# Mutating a minibinder against a Phd/YefM family antitoxin

The target is a type II toxin-antitoxin system Phd/YefM family antitoxin from Burkholderiaceae.

Target sequence: MQPERNTFTVTVDELDRDPEAVLDKAQTSQVMIYRENEPVAVFVPIDVWCDYLRQLEDAARNAPGNGPVSSQS

Starting binder: SLLDRYRVIVYRSKTMRLRDVIERALAEADPNEPPVLLDENGNPVNFLLFVFPRENDDGTLTFPTTHRNEDGIVFDIDAIFDPTTKELEFRPAN

Backbone model:
């Protein structure tokens, strides 16, 4: 997936009104959750998170000036 | 698996309101803990819930979290939200 920068926003009231719609959106998009006007939480799709974690581990192993680690699991 | 490394809060749509799950996660979560996962009715978890935002000086918000990989190495990670652009970006924490 290309780097994802779009995030839906919902309020806790909208989440109460239609939680199924929010959870369906959260499977494919980040969803920022507001309590009134205060952002309090965000849903992140697990495949988006796993892709970032893979990139993070690769960068940490291959970063210049650090001792690279070649082991993978 | 990945799910074995995260604390899970179970959401059961027939008996719970999703709002209450989020409020519990806000009350119980620690900024240095892994992301909270939802397990809806025993189905595979398809997303993570990050909590505890802090406001940065530039108006963006940081949701700090951690990840422990299969080798036991811990990464500190910031999810940074810009409310003006509505973009979320992950980067390593210091």
């Amino acid at each position: 997936m290309q780097p994802e920068r779009n995030t839906f926003t919902v309020t806790v009231d909208e989440l109460d009104r239609d939680p199924e719609a929010v959870l369906d959106k959260a499977q494919t998009s980040q969803v920022m959750i507001y309590r009134e006007n205060e952002p309090v939480a965000v849903f992140v799709p697990i495949d988006v998170w796993c892709d970032y974690l893979r990139q993070l581990e690769d960068a940490a192993r291959n970063a210049p000036g650090n001792g690279p680690v070649s082991s993978q699991s | 698996s990945l799910l074995d490394r995260y604390r899970v809060i179970v959401y059961r749509s027939k008996t719970m309101r999703l709002r209450d799950v989020i409020e519990r996660a806000l009350a119980e979560a620690d900024p240095n803990e892994p992301p909270v996962l939802l397990d809806e009715n025993g189905n595979p978890v398809n997303f993570l819930l990050f909590v505890f935002p802090r406001e940065n000086d530039d108006g963006t918000l940081t949701f700090p979290t951690t990840h422990r990989n299969e080798d036991g190495i811990v990464f500190d990670i910031d999810a940074i939200f810009d409310p003006t652009t509505k973009e979320l970006e992950f980067r390593p924490a210091n």

Every structure and effect described here comes from computational prediction, not measurement.

## Step 1: leucine 18 to methionine, phenylalanine 50 to valine, histidine 67 to tyrosine, aspartate 78 to glutamate

Binder Leu18 packs against target Leu15, Pro19 and Leu23, Phe50 against target Val42, Val44 and Trp49, and His67 against target Leu53. Asp78 has no steady partner. This set is worth a look, because it impairs predicted binding. The starting design remains the template.

Met18 trades target Pro19 for Phe43, Tyr67 adds a hydrogen bond to target Glu57, and Glu78 stays free. Val50 keeps only target Val42, so lost packing may outweigh the gains.

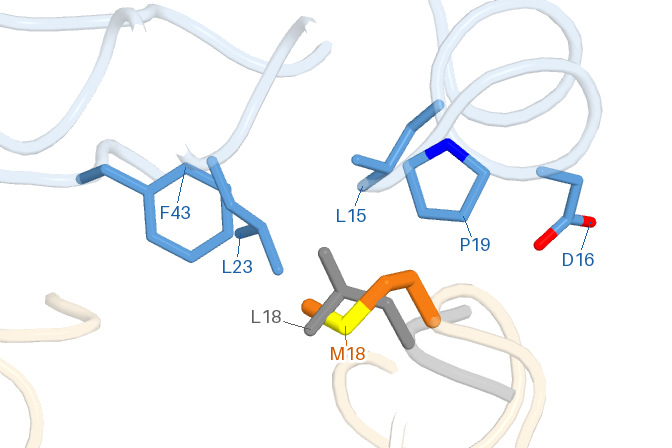
Leucine 18 to methionine near target Leu15, Pro19, Leu23 and Phe43, with the old side chain gray, the new one orange and target residues blue. In every panel, a dashed line is a polar contact in that particular model; the text counts only contacts that most of the models share.

## Step 2: arginine 19 to tyrosine

In the binder's helix, Arg19 touches target Val12 and forms salt bridges with Asp13 and Asp16. When introduced into this binder, tyrosine improves predicted binding, and the variant becomes the template.

Tyr19 packs against target Val12 and Leu15 and hydrogen-bonds to Arg35, which loses its salt bridge to binder Glu23. In this setting, the ring's contacts apparently more than repay the lost charge pairs.

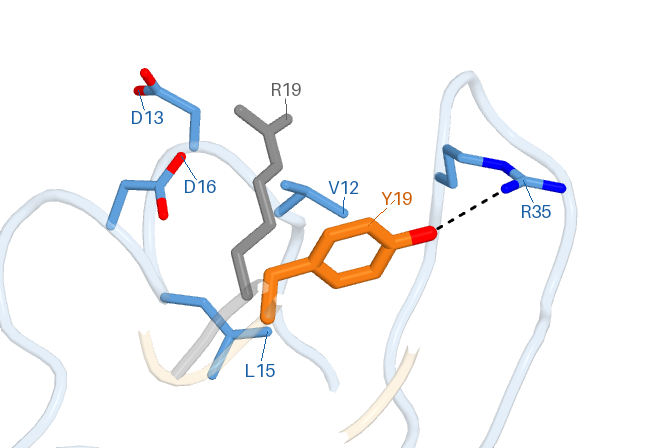
Arginine 19 to tyrosine, with target Val12, Asp13, Leu15, Asp16 and Arg35.

## Step 3: tyrosine 11 to phenylalanine, leucine 18 to methionine, isoleucine 77 to valine, leucine 88 to glutamine

Binder Tyr11 and Leu18 share target Leu23, Ile77 rests on target Trp49, Tyr52 and Leu56, and Leu88 meets target Gln30. Under these mutations, predicted binding is far worse, so the template stays.

Gln88 gains a hydrogen bond to target Gln30, but Phe11 disengages, Met18 retains only target Leu15, and Val77 falls short of target Tyr52. Thinner packing on two hydrophobic patches is a plausible cause.

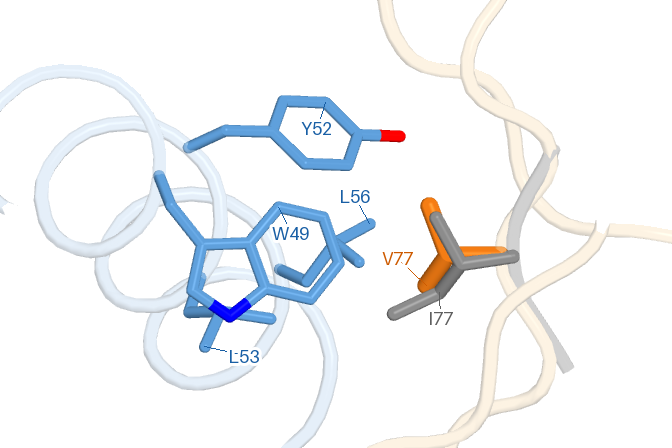
Isoleucine 77 to valine, with target Trp49, Tyr52, Leu53 and Leu56.

## Step 4: leucine 49 to glutamate, leucine 61 to proline, phenylalanine 90 to alanine

These binder strand residues all cover nonpolar surface: Leu49 on target Phe43, Leu61 on target Pro39, and Phe90 on target Val48, Trp49 and Tyr52. The trio merits a look, because it severely impairs predicted binding. It is set aside.

No reliable arrangement of the complex emerges. Burying a charge, interrupting a strand with proline and removing a large ring could each contribute.

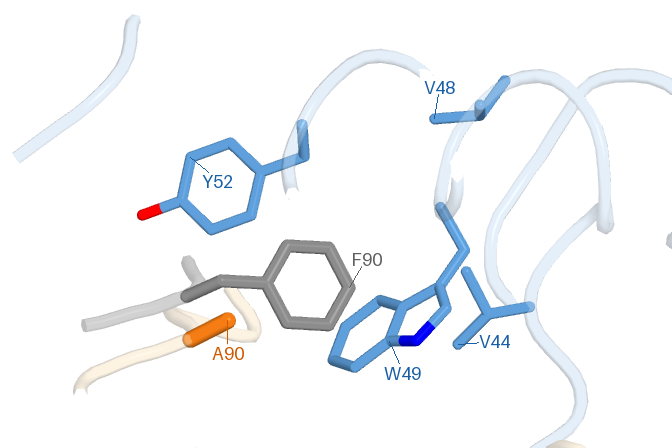
Phenylalanine 90 to alanine, with target Val44, Val48, Trp49 and Tyr52.

## Step 5: tyrosine 11 to methionine, valine 45 to aspartate, phenylalanine 63 to isoleucine

Binder Tyr11 touches target Leu23, Val45 grazes target Gln27 and Ile46, and Phe63 spans target Met32, Ala41 and Val42. When introduced into this binder, the mutations impair predicted binding, and the template is unchanged.

Met11 has no steady partner, Asp45 remains peripheral, and Ile63 only brushes target Val42. The smaller, branched side chain probably cannot cover the target's strands as the ring does.

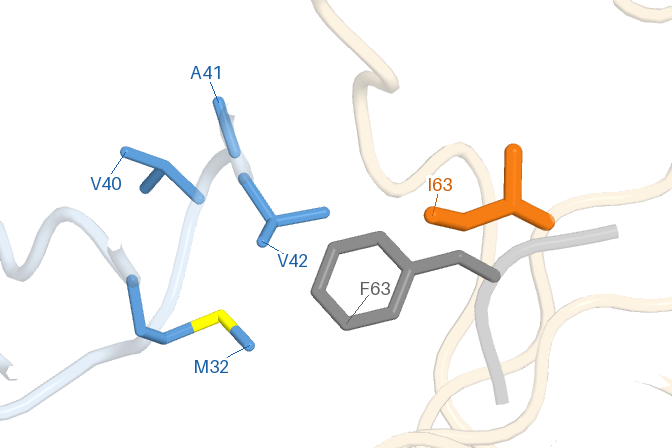
Phenylalanine 63 to isoleucine, with target Met32, Val40, Ala41 and Val42.

## Step 6: leucine 3 to methionine, arginine 17 to alanine, leucine 26 to glutamine, phenylalanine 63 to glutamate

Binder Leu3 touches target Ile46, Arg17 pairs with target Asp16, Leu26 skims target Val40, and Phe63 covers target Met32, Ala41 and Val42. Under this combination, predicted binding is far worse, and it is dropped.

The modelled placement is too uncertain to assign contacts. Glutamate on the nonpolar patch beneath Phe63 is a suspect, as is removing Arg17's charge.

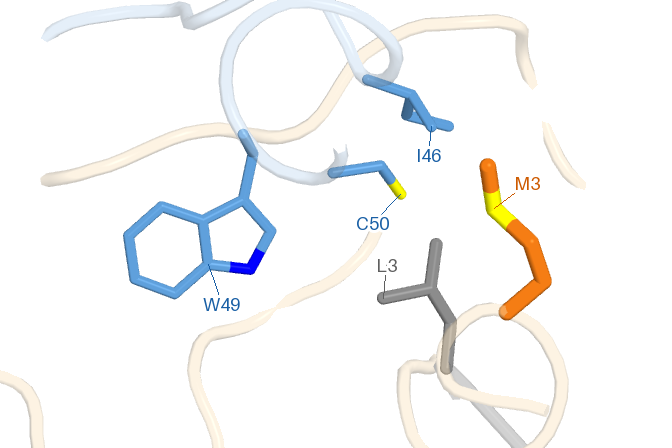
Leucine 3 to methionine, with the variant laid onto the template's pose, beside target Ile46, Trp49 and Cys50.

## Step 7: phenylalanine 52 to arginine, phenylalanine 81 to tryptophan

Binder Phe52 hardly reaches target Val40, while Phe81 lies against target Thr7 and Met32. The pair is worth a look, because it improves predicted binding. Both mutations enter the template.

Arg52 stays marginal. Trp81 keeps the old contacts, adds target Thr9 and hydrogen-bonds to Tyr34. Its larger ring and NH donor seem suited to this partly polar site, although the mutations are not tested separately.

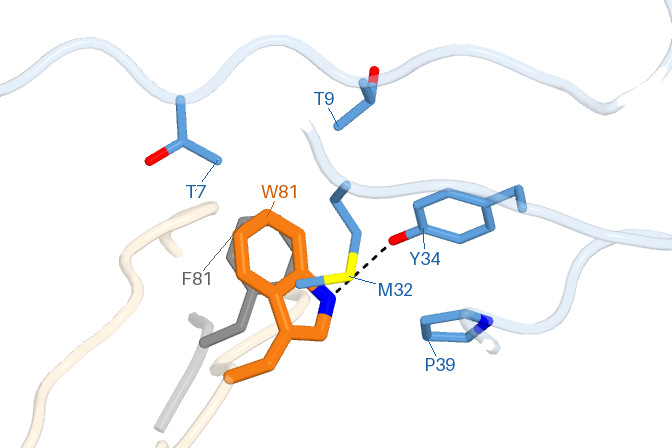
Phenylalanine 81 to tryptophan, with target Thr7, Thr9, Met32, Tyr34 and Pro39.

## Step 8: proline 53 to arginine

Pro53, in a binder loop, rests on target Val40. When introduced into this binder, arginine has essentially no effect on predicted binding, so proline stays.

Arg53 still touches target Val40, and adds a salt bridge to Glu38 and a hydrogen bond to the Pro39 backbone. It also approaches target Arg35, whose like charge may cancel those gains.

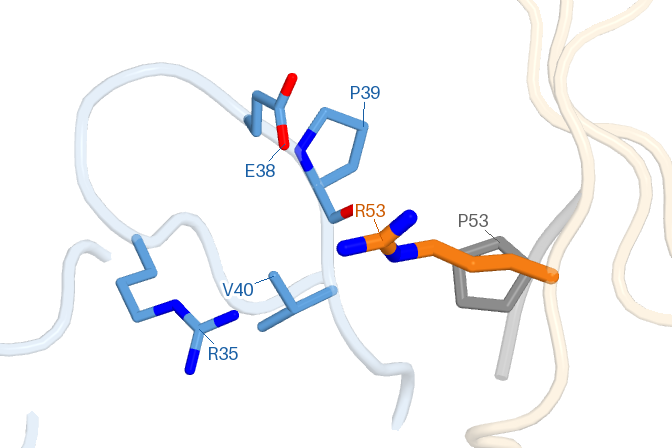
Proline 53 to arginine, with target Arg35, Glu38, Pro39 and Val40.

## Step 9: tyrosine 19 to arginine, valine 45 to phenylalanine, leucine 49 to isoleucine, phenylalanine 50 to isoleucine

Binder Tyr19 contacts target Val12 and Arg35, and Val45 grazes target Ile46. Leu49 covers target Phe43, while Phe50 covers target Val42, Val44 and Trp49. Under these mutations, predicted binding is better, and all are carried forward.

Arg19 regains its salt bridge to target Asp16, and Phe45 reaches target Leu23. Ile49 keeps target Phe43. Ile50 lets go of target Trp49 but holds Val44, which valine missed in step 1, along with Val42 and its backbone hydrogen bond. Added packing and isoleucine's preference for strands may help. The return to arginine could be beneficial here or merely outweighed by the other mutations.

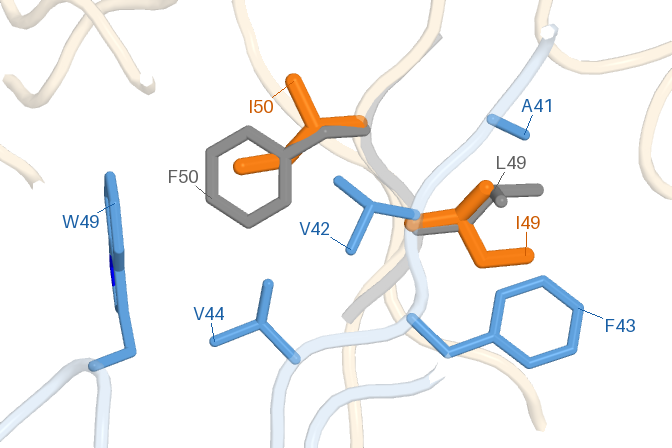
Phenylalanine 50 to isoleucine and leucine 49 to isoleucine, with target Ala41, Val42, Phe43, Val44 and Trp49.

## Step 10: lysine 86 to leucine

Binder Lys86 makes only glancing contact with target Thr7 and Thr9. This mutation deserves a look, because it leaves predicted binding about where it was. The template keeps lysine.

Leu86 is equally peripheral, so its hydrophobic side chain probably finds little to bury.

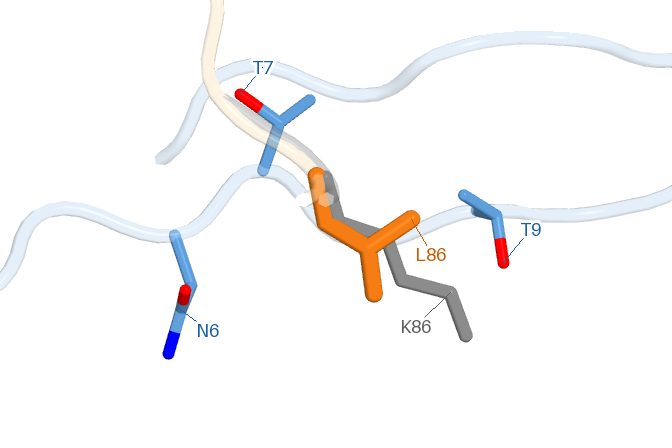
Lysine 86 to leucine, with target Asn6, Thr7 and Thr9.

## Step 11: glutamate 23 to alanine, aspartate 30 to glycine, glutamate 87 to methionine

Binder Glu23 forms a salt bridge with target Arg35, while Asp30 and Glu87 have no steady partners. When introduced into this binder, the mutations improve predicted binding, giving a new template.

Ala23 and Gly30 make no lasting contact, and Met87 packs against target Glu4. Elsewhere, binder Leu3 gains target Cys50 and binder Pro34 gains target Trp49. Removing negative charge may ease the approach to the target's acidic residues, but no one mutation can be credited.

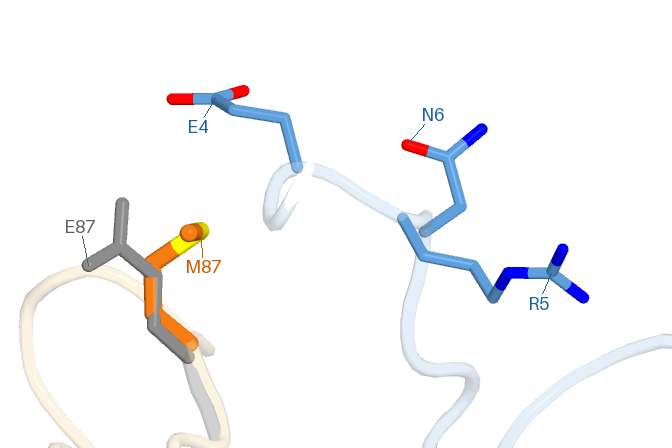
Glutamate 87 to methionine, with target Glu4, Arg5 and Asn6.

## Step 12: proline 92 to phenylalanine

Near the binder's C-terminus, Pro92 touches target Leu56. Under this mutation, predicted binding is worse, and proline is retained.

Phe92 finds no additional partner, while binder Leu3 and Pro34 lose their contacts with target Ile46, Cys50 and Trp49. Extra bulk or lost rigidity may shift the fit, though the local contacts do not explain the decline.

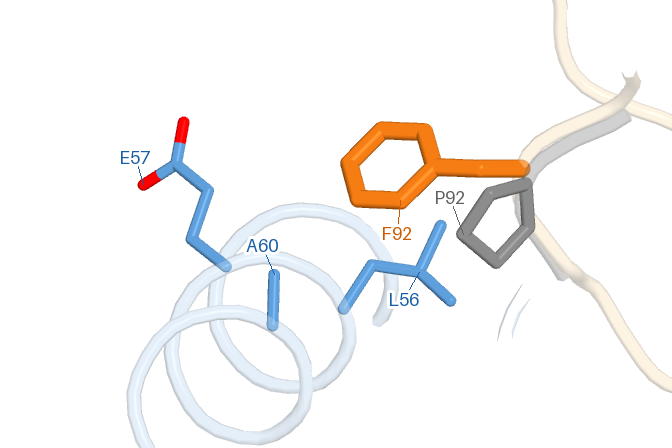
Proline 92 to phenylalanine, with the old binder laid onto the new pose, beside target Leu56, Glu57 and Ala60.

## Step 13: phenylalanine 47 to lysine, proline 92 to tyrosine

Binder Phe47 nestles among target Leu23, Ala26 and Phe43, and Pro92 meets target Leu56. This pair is worth a look, because it sharply impairs predicted binding. The template stands.

Lys47 leaves that patch for target Trp49 and makes a backbone hydrogen bond with Val44. Tyr92 still touches target Leu56. Losing the ring at 47 likely costs much, but step 12 suggests position 92 contributes too.

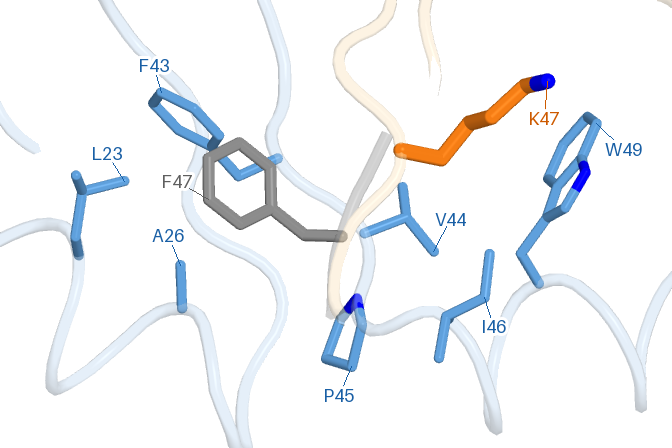
Phenylalanine 47 to lysine, with target Leu23, Ala26, Phe43, Val44 and Trp49.

## Step 14: leucine 18 to histidine, phenylalanine 63 to leucine, leucine 88 to isoleucine

Binder Leu18 covers target Leu15, Pro19 and Leu23, Phe63 covers target Met32, Ala41 and Val42, and Leu88 touches target Gln30. When introduced into this binder, the mutations greatly impair predicted binding, and none is kept.

Ile88 adds target Val42, but His18 retains only target Pro19 and Leu63 loses target Met32. A polar ring at 18 and a smaller side chain at 63 probably leave nonpolar surface poorly covered.

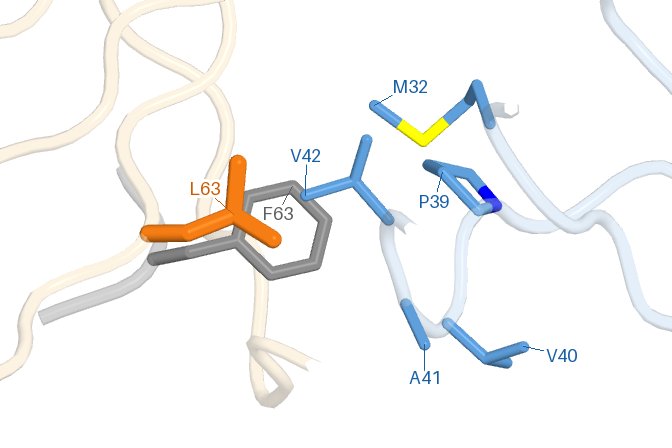
Phenylalanine 63 to leucine, with target Met32, Ala41 and Val42.

## Step 15: phenylalanine 47 to tyrosine, leucine 48 to arginine, phenylalanine 75 to leucine, proline 92 to leucine

Binder Phe47 contacts target Leu23, Ala26 and Phe43, and Leu48 contacts target Val44 and Trp49. Phe75 lies on target Leu56 and Glu57, with Pro92 sharing Leu56. Under these mutations, predicted binding is worse, so the template stays.

Tyr47 keeps its patch, adding target Gln27 and a hydrogen bond to the Leu23 backbone, and Leu92 adds target Ala60. However, Arg48 stops packing against target Val44, despite keeping their backbone bond, and Leu75 loses target Leu56. These losses may mask any benefit.

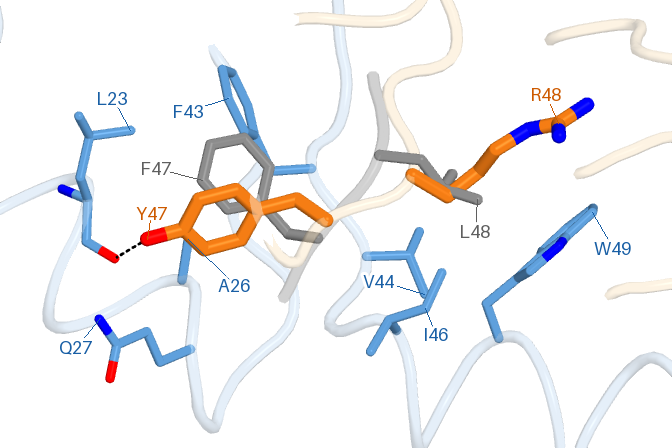
Phenylalanine 47 to tyrosine and leucine 48 to arginine, with target Leu23, Ala26, Gln27, Phe43, Val44 and Trp49.

## Step 16: leucine 37 to phenylalanine, isoleucine 50 to arginine

Binder Leu37 brushes target Leu23. Ile50 packs against target Val42 and Val44 and shares a backbone hydrogen bond with Val42. The pair merits a look, because it severely impairs predicted binding. It is not adopted.

Phe37 reaches target Phe43, but Arg50 loses both the packing and the backbone bond, only skimming target Val40. A charged side chain here probably disrupts the pairing of binder and target strands.

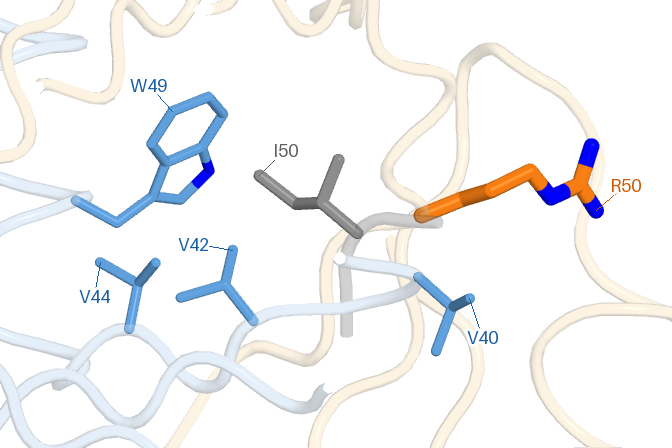
Isoleucine 50 to arginine, with target Val40, Val42, Val44 and Trp49.

## Step 17: phenylalanine 47 to leucine, isoleucine 77 to arginine, phenylalanine 90 to leucine

Binder Phe47 covers target Leu23, Ala26 and Phe43. Ile77 and Phe90 share target Trp49 and Tyr52, also touching target Leu56 and Val44, respectively. When introduced into this binder, the mutations greatly impair predicted binding and are dropped.

Leu47 keeps only target Phe43, Arg77 merely grazes target Leu53 and Leu56, and Leu90 trades target Val44 for Leu53. Weakening two hydrophobic clusters at once likely explains the fall.

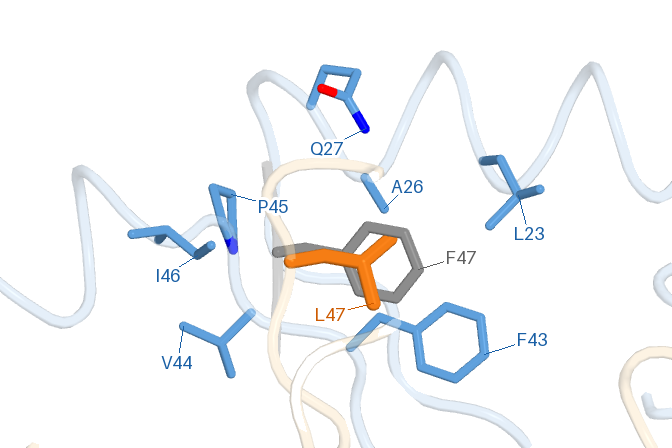
Phenylalanine 47 to leucine, with target Leu23, Ala26 and Phe43.

## The final template

The design from step 11 is the best overall, with a confidently modelled interface and far better predicted binding than the start. It carries Ala23, Gly30, Phe45, Ile49, Ile50, Arg52, Trp81 and Met87, with position 19 back at arginine.

Final binder: SLLDRYRVIVYRSKTMRLRDVIARALAEAGPNEPPVLLDENGNPFNFLIIVRPRENDDGTLTFPTTHRNEDGIVFDIDAIWDPTTKMLEFRPAN

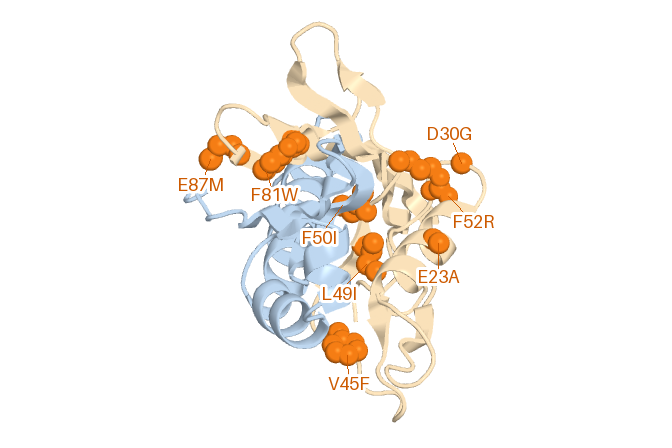
The final complex, with the target pale blue, the binder pale orange and side chains that differ from the start as orange spheres.

## What this target wants from a binder

The predictions favor a binder strand whose residues 48 and 50 pair backbone to backbone with target Val44 and Val42, with hydrophobic side chains across positions 47 to 50. Around it, they favor Leu18 and an aromatic ring at 47 against target Leu23, Phe63 over target Met32, Ala41 and Val42, and Ile77 and Phe90 against target Trp49 and Tyr52. Most of this evidence comes from combined mutations, so individual contributions are inferred.

At the edges, favored designs have tryptophan at binder position 81, reaching target Tyr34, compact proline at 92, and no acidic side chains at 23, 30 and 87. Position 19 accommodates tyrosine or arginine, while the mutations at 53 and 86 make little predicted difference.

The predictions argue against putting charges on the nonpolar patches, shrinking the side chains at binder positions 47, 63, 77 and 90, or giving up packing for an extra hydrogen bond.